The target is the DUF2087 domain-containing protein from Gemella.

Target sequence: MEEIKVKYFKEGKLMTIPKKEKNKISVLQLVLQMLKEKSLEFTEKELNEAIKEIYPDYSLIRRYLVDYKFLERDNYGKMYKIVGEKDE

Starting minibinder, 68 residues: QDMEDLIKMVIRLQIDIIVAKKALKKKGLSKKIRKKLESNLSDYEYDLERAKQELLGNEDFIKLVKSQ

Modelled complex:
């Protein structure tokens, strides 16, 4: 955790997305932790703005978080929820 | 800085759109996979338009374009 943070983050911003799957998952988990400090649910606009504070290509990060099942998206208003964290 | 980040995102989104459109043209696509690709494509196109508008509002980009 601390090694991943030191290697890939600088001043609260993600500098690069690792190519190796294990490291990428660790980075995404840190991004998810930073998002949880703001909310457990987001509109798409809120999510994009929160990610943009961390990494400029918010569209790419958002897709990764959904693809890796860290976020789930509903079909109606593009509401995003953090998976598995809302009750424990 | 902001200009370079926006340009990189625009290029990536354009590539993702091309790839998604090609994948949608393949035969034998399951209904589930087709729906996922269509949803992703919609997100890419919406984000691309937003990124383009941000780029057009960027002073450094406008200055660069006018110097061409």
């Amino acid at each position: 955790m601390e090694e991943i943070k030191v290697k890939y983050f600088k001043e609260g911003k993600l500098m690069t997305i690792p190519k190796k799957e294990k490291n990428k998952i660790s980075v995404l988990q840190l991004v998810l932790q930073m998002l949880k400090e703001k909310s457990l649910e987001f509109t798409e606009k809120e999510l994009n703005e929160a990610i943009k504070e961390i990494y400029p290509d918010y569209s790419l990060i958002r897709r990764y978080l959904v693809d890796y099942k860290f976020l789930e998206r509903d079909n109606y208003g593009k509401m995003y929820k953090i998976v598995g964290e809302k009750d424990e | 800085q902001d200009m370079e980040d926006l340009i990189k995102m625009v290029i990536r989104l354009q590539i993702d759109i091309i790839v998604a459109k090609k994948a949608l043209k393949k035969k034998g696509l399951s209904k589930k996979i087709r729906k996922k690709l269509e949803s992703n494509l919609s997100d890419y196109e919406y984000d691309l338009e937003r990124a383009k508008q941000e780029l057009l509002g960027n002073e450094d980009f406008i200055k660069l374009v006018k110097s061409q």

Every structure and binding outcome here is computed, and none is measured.

Candidate 1 carries M9R, Y44D and E54Y. Given these edits, predicted binding drops sharply from that of the starting design, which remains the incumbent. In that design, binder M9 rests against target D57 and Y58, binder Y44 lies against and hydrogen-bonds to target R63, and binder E54 forms a salt bridge with target K52. The candidate cannot be placed reliably on the target, and no one edit can be singled out as the cause.

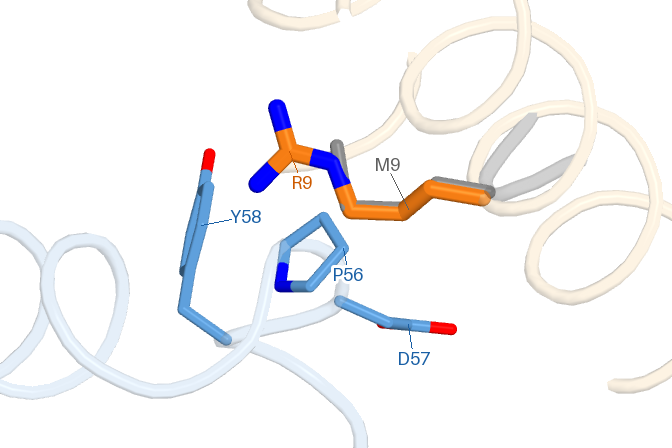
M9R laid onto the incumbent's pose near target P56, D57 and Y58, with the old side chain gray, the new one orange and target residues blue. The close-ups each come from a single predicted structure, whose polar contacts are dashed; the text counts only contacts that most of the models share.

Candidate 2 tries D16N in the binder's first helix; binding falls, per model. D16 forms a salt bridge with target R63, whereas asparagine, similar in size but neutral, finds no lasting partner. R63 engages binder N40 and D43 instead, loses its packing with binder Y44 and sits near the like charge of binder K36. The new arrangement appears not to repay the lost interactions, and the edit is dropped.

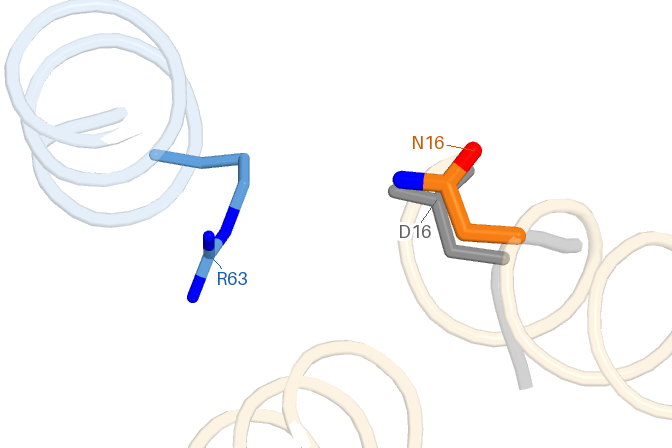
D16N beside target R63.

Candidate 3 makes E54W in the second helix, and the predicted outcome for engagement of the target is a loss. The salt bridge to target K52 disappears, and the large ring makes no stable contact in exchange. Elsewhere, target R63 again trades binder D16 for N40 and D43. A site facing lysine probably has more use for negative charge than for bulk. E54 stays.

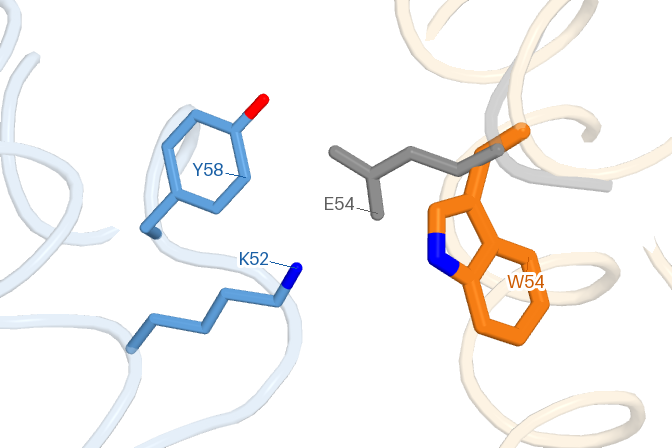
E54W with target K52 and Y58.

When D5I, R12I and D16Q are applied in candidate 4, the model expects contact with the target to weaken greatly. In the incumbent, binder D5 leans on target P56, and binder D16 pairs with target R63. Binder R12 forms a salt bridge with target D57, hydrogen-bonds to S59 and lies along L60. The edits strip these charges from the first helix together, and with no dependable complex to inspect, their effects cannot be separated. None is kept.

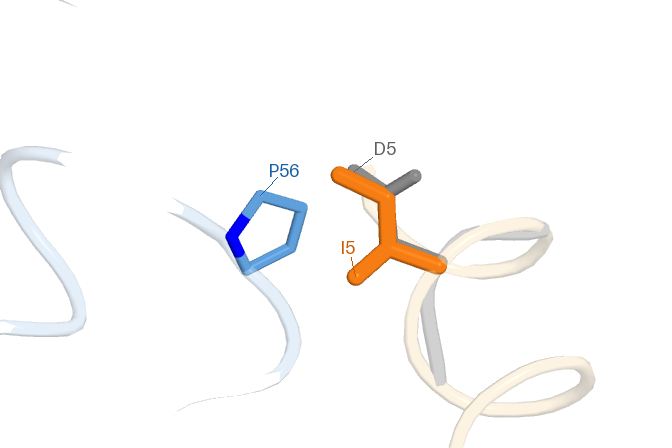
D5I overlaid on the incumbent's pose next to target P56.

Candidate 5 carries D47L in the second helix, and its computed binding drops steeply. Binder D47 sits against target S59, hydrogen-bonds to it and forms a salt bridge with target R62. Leucine would remove a possible repulsion from nearby target E44, but can make neither polar interaction, and the model settles on no clear binding mode. The aspartate's bonds seem to outweigh that repulsion, so D47 remains.

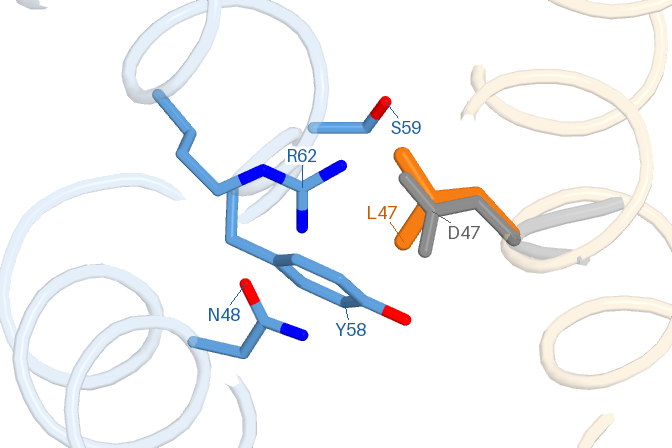
D47L laid onto the incumbent's pose among target N48, Y58, S59 and R62.

Candidate 6 tries D43E in the second helix; binding rises, per model. D43 pairs only with target R73, while E43 forms salt bridges with target R62, R63 and R73. The extra methylene plausibly carries the same charge farther into this arginine cluster. R63 also gains a hydrogen bond to binder N40, sits near binder K36 rather than R12, and gives up its bridge to binder D16, which thus seems dispensable here. This candidate becomes the incumbent.

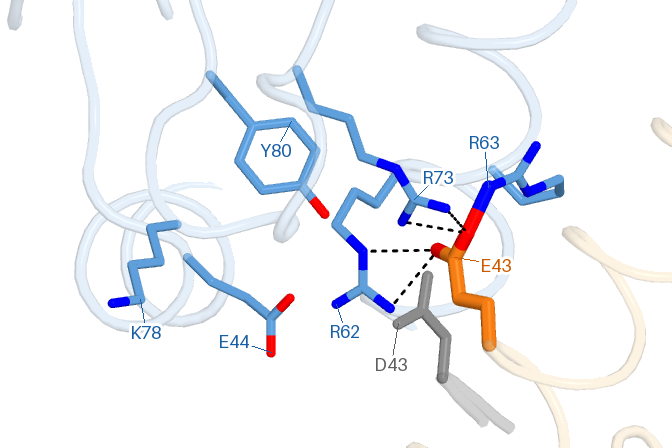
D43E with target residues including R62, R63 and R73.

Candidate 7 makes M9H in the first helix, and the modelled outcome is a large loss. Methionine's flexible, nonpolar chain fits against target D57 and Y58, whereas the histidine variant yields no trustworthy placement. A stiffer, more polar ring probably cannot reproduce that fit, a reading compatible with candidate 1, where arginine occupies this position alongside other edits. M9 is retained.

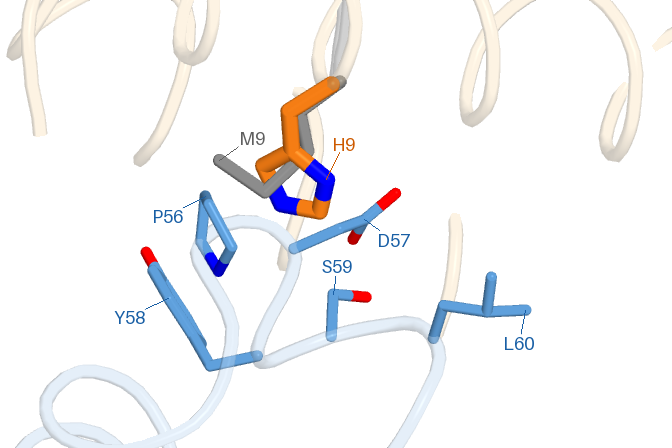
M9H superimposed on the incumbent's pose along target residues P56 to L60.

When R12K is applied in candidate 8, binding is expected to weaken severely. In the incumbent, binder R12 pairs with target D57 and rests on target L60. Lysine preserves the positive charge, yet the model can no longer position the binder with confidence. Charge alone thus appears insufficient, and arginine's longer reach or flat guanidinium group may be what fits. The incumbent stands.

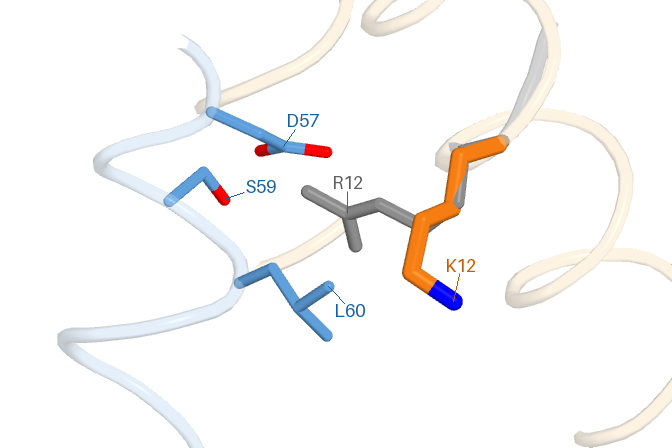
R12K laid onto the incumbent's pose by target D57, S59 and L60.

Candidate 9 carries E43Q, and given this edit, predicted binding drops. Glutamine has glutamate's length without its charge, and the salt bridges to target R62, R63 and R73 give way to glancing contact with target E44, R62 and R73. R63 returns from binder N40 to binder D16. Read with candidate 6, this suggests that position 43 needs both reach and negative charge. E43 carries forward.

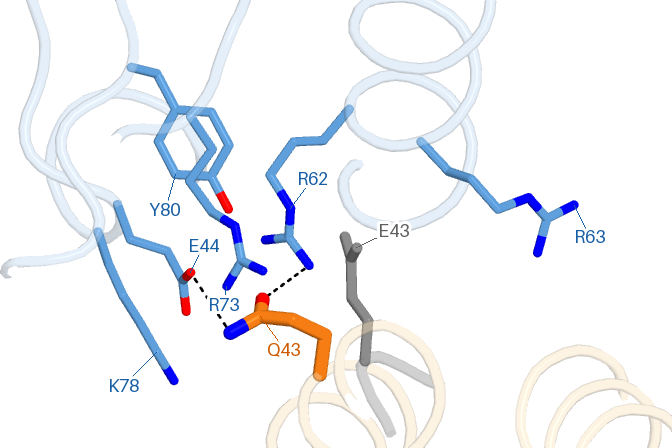
E43Q with target residues including E44, R62, R63 and R73.

Candidate 10 tries R12H; binding falls a long way, per model. The incumbent's arginine reaches target D57 and L60, while the variant has no reliable bound arrangement. Histidine is shorter and mostly uncharged at neutral pH, so it is probably a poor partner for the target's aspartate. The binder keeps R12.

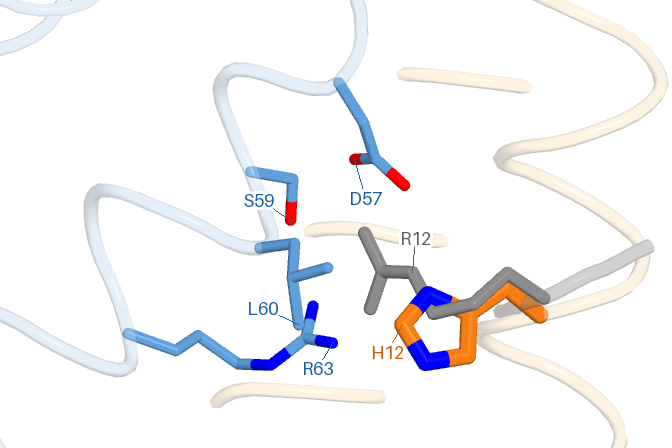
R12H near target D57, S59, L60 and R63.

Candidate 11 makes E54P, and the computed outcome for engagement is a heavy loss. In this incumbent, binder E54 hydrogen-bonds to target Y58 as well as pairing with target K52. Proline offers neither interaction, and because it lacks a backbone amide hydrogen it may also distort the second helix. The predicted complex is too uncertain to tell these explanations apart. The edit is discarded.

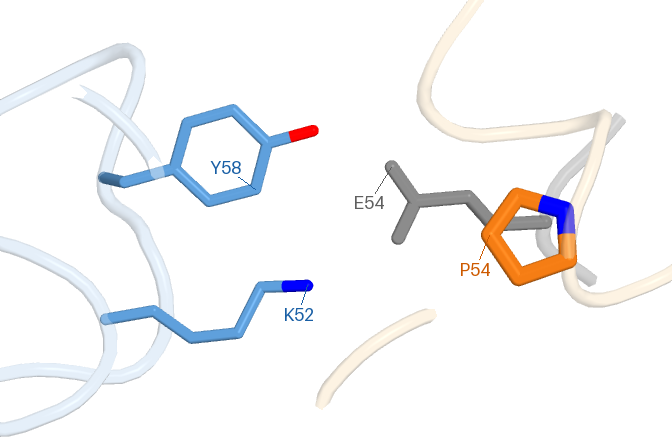
E54P overlaid on the incumbent's pose beside target K52 and Y58.

When R50Q is applied to the second helix in candidate 12, contact with the target is predicted to strengthen. Binder R50 forms a salt bridge with target E44 but also lies close to the positive charge of target R62. Q50 does neither and only brushes target Y58, while binder R12 regains its hydrogen bond to target S59. Removing a positive charge beside the arginine cluster may be worth more than the lost bridge. The incumbent now carries D43E and R50Q.

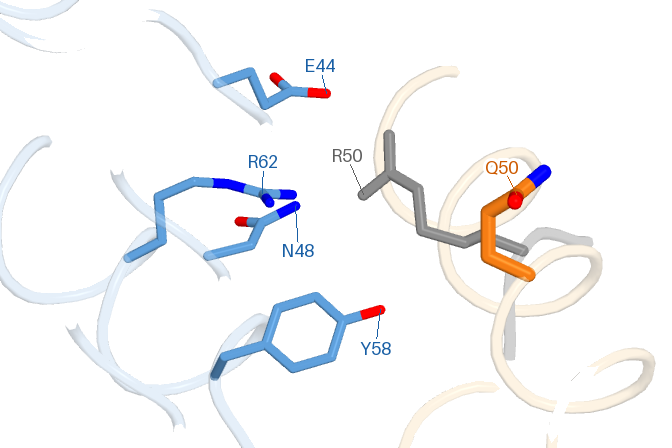
R50Q among target E44, N48, Y58 and R62.

Candidate 13 carries N40E in the second helix, and its modelled binding drops. Binder N40 hydrogen-bonds to target R63, but E40 loses that bond and sits near target D67. Repulsion between the carboxylates is a likely cost, which suggests that the arginine cluster rewards an acid only where the target's own acids are not in the way. The incumbent is unchanged.

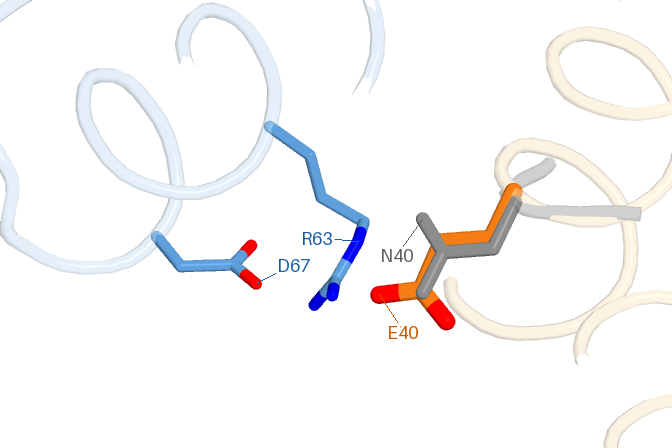
N40E with target R63 and D67.

Candidate 14 tries R12L; binding plunges, per model. Leucine could in principle preserve nonpolar contact with target L60, but it cannot replace the arginine's salt bridge to target D57 or its hydrogen bond to S59. No convincing complex emerges. With lysine and histidine also faring badly, the site seems to need arginine's combination of charge, length and hydrogen bonding. R12 stays.

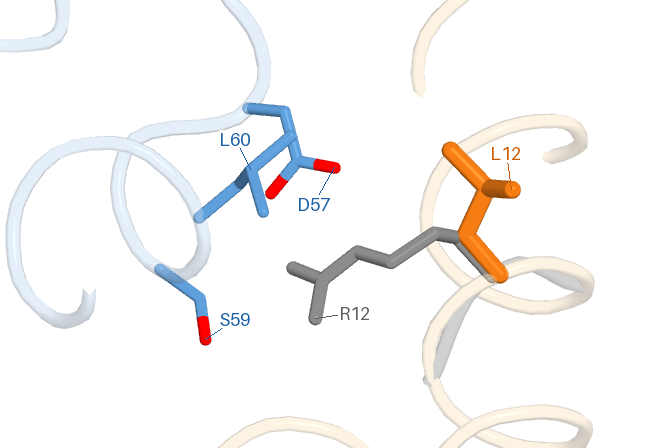
R12L superimposed on the incumbent's pose near target D57, S59 and L60.

Candidate 15 combines D2S, N40V and L64F, and the predicted outcome is an improvement. At binder position 40, a hydrogen bond to target R63 becomes a faint touch from valine. Binder position 2, in a loop, and position 64, in the third helix, have no persistent target contact before or after. The contacts do not explain the gain, and no edit can take the credit alone. All three join D43E and R50Q in the new incumbent.

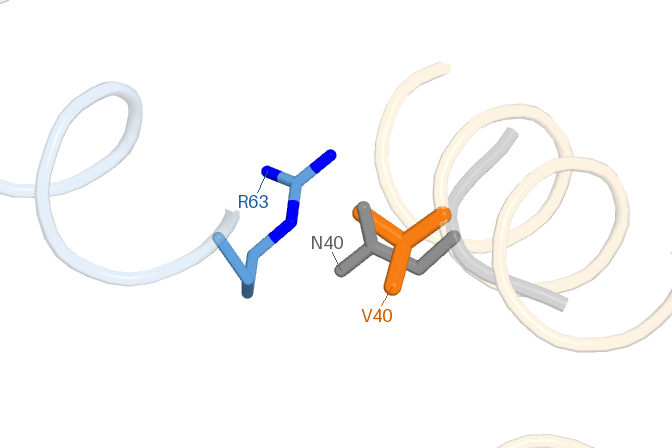
N40V beside target R63.

When E54R is applied in candidate 16, binding is expected to weaken. The salt bridge to target K52 and the hydrogen bond to target Y58 both go, and the arginine places a positive charge next to that lysine. Attraction presumably turns into repulsion. As with tryptophan and proline, the result points to a preference for an acid here, and E54 is kept.

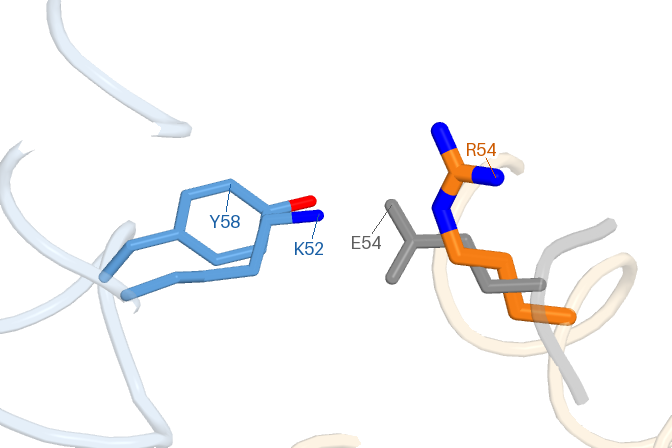
E54R with target K52 and Y58.

Candidate 17 carries L13H, V40N and A51V, and given these edits, computed binding drops sharply. In the first helix, H13 hydrogen-bonds to target S59, which L13 only grazes. In the second, N40 loses valine's light contact with target R63, and position 51 skims target Y58 either way. Binder D47 loses its hydrogen bond to S59 and gains a bridge to R63, while binder R12 presses against target D57 and comes near R63. Histidine may compete with D47 for S59, but no variant isolates that effect. The incumbent holds.

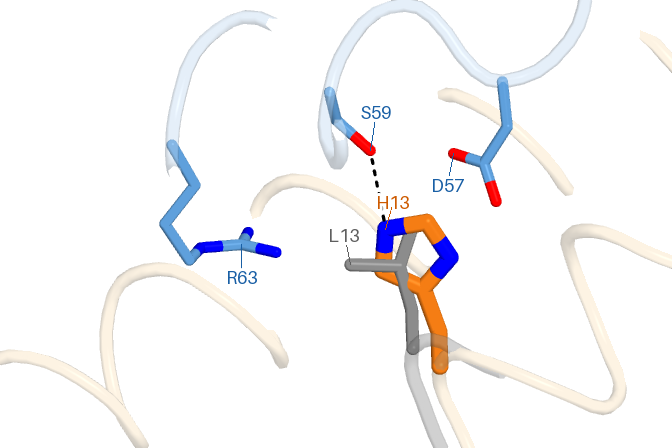
L13H near target D57, S59 and R63.

Candidate 18 tries Y46H in the second helix; binding holds about steady, per model. Y46 makes only marginal contact with target E44, whereas H46 hydrogen-bonds to it. Target Y58 also gains a hydrogen bond with binder Q50 and closer packing with binder E54. The added contacts bring no clear benefit, perhaps because such hydrogen bonds largely replace ones made with water. The edit is not carried forward.

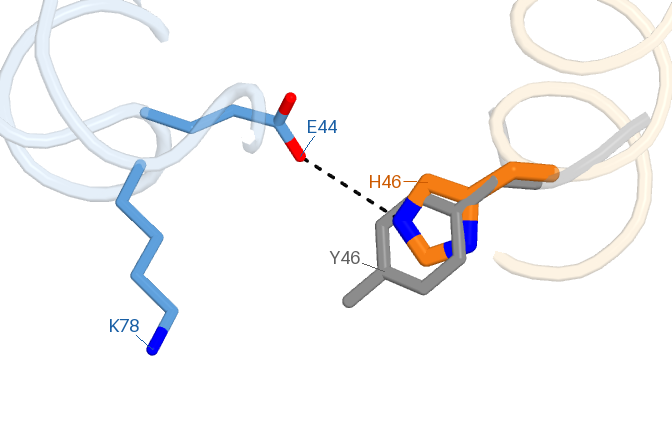
Y46H with target E44 and K78.

The best design overall is candidate 15, which differs from the start by D2S, N40V, D43E, R50Q and L64F. Its predicted binding is far better than the starting design's, and its interface is modelled with confidence.

Final sequence: QSMEDLIKMVIRLQIDIIVAKKALKKKGLSKKIRKKLESVLSEYEYDLEQAKQELLGNEDFIKFVKSQ

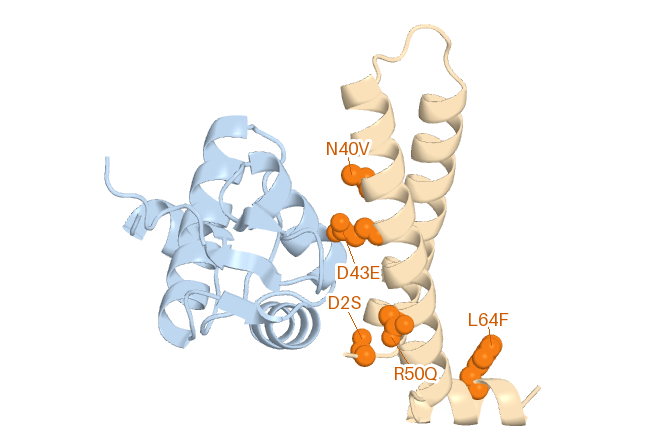
The whole final complex, with the target pale blue, the binder pale orange and the side chains that differ from the start as orange spheres.

The predictions favor a binder whose second helix presents well-placed acids to the target's basic residues. Binder position 43 does best with glutamate, long enough to reach target R62, R63 and R73. Aspartate at 47 engages target S59 and R62, and glutamate at 54 engages target K52 and Y58. On the first helix, the predictions favor arginine at 12, against target D57 and L60, and flexible, nonpolar methionine at 9, against target D57 and Y58. Binder Q1 and D5 at target P56, K36 at target D67 and Y44 at target R63 round out the interface, though none is tested alone.

Neutral glutamine is favored over arginine at binder position 50, near target R62, and valine at 40 is supported only as part of a combined change. The predictions disfavor removing the charge at 43, 47 or 54, putting an acid at 40 beside target D67, placing proline at 54 or histidine at 9, and replacing R12, even with lysine.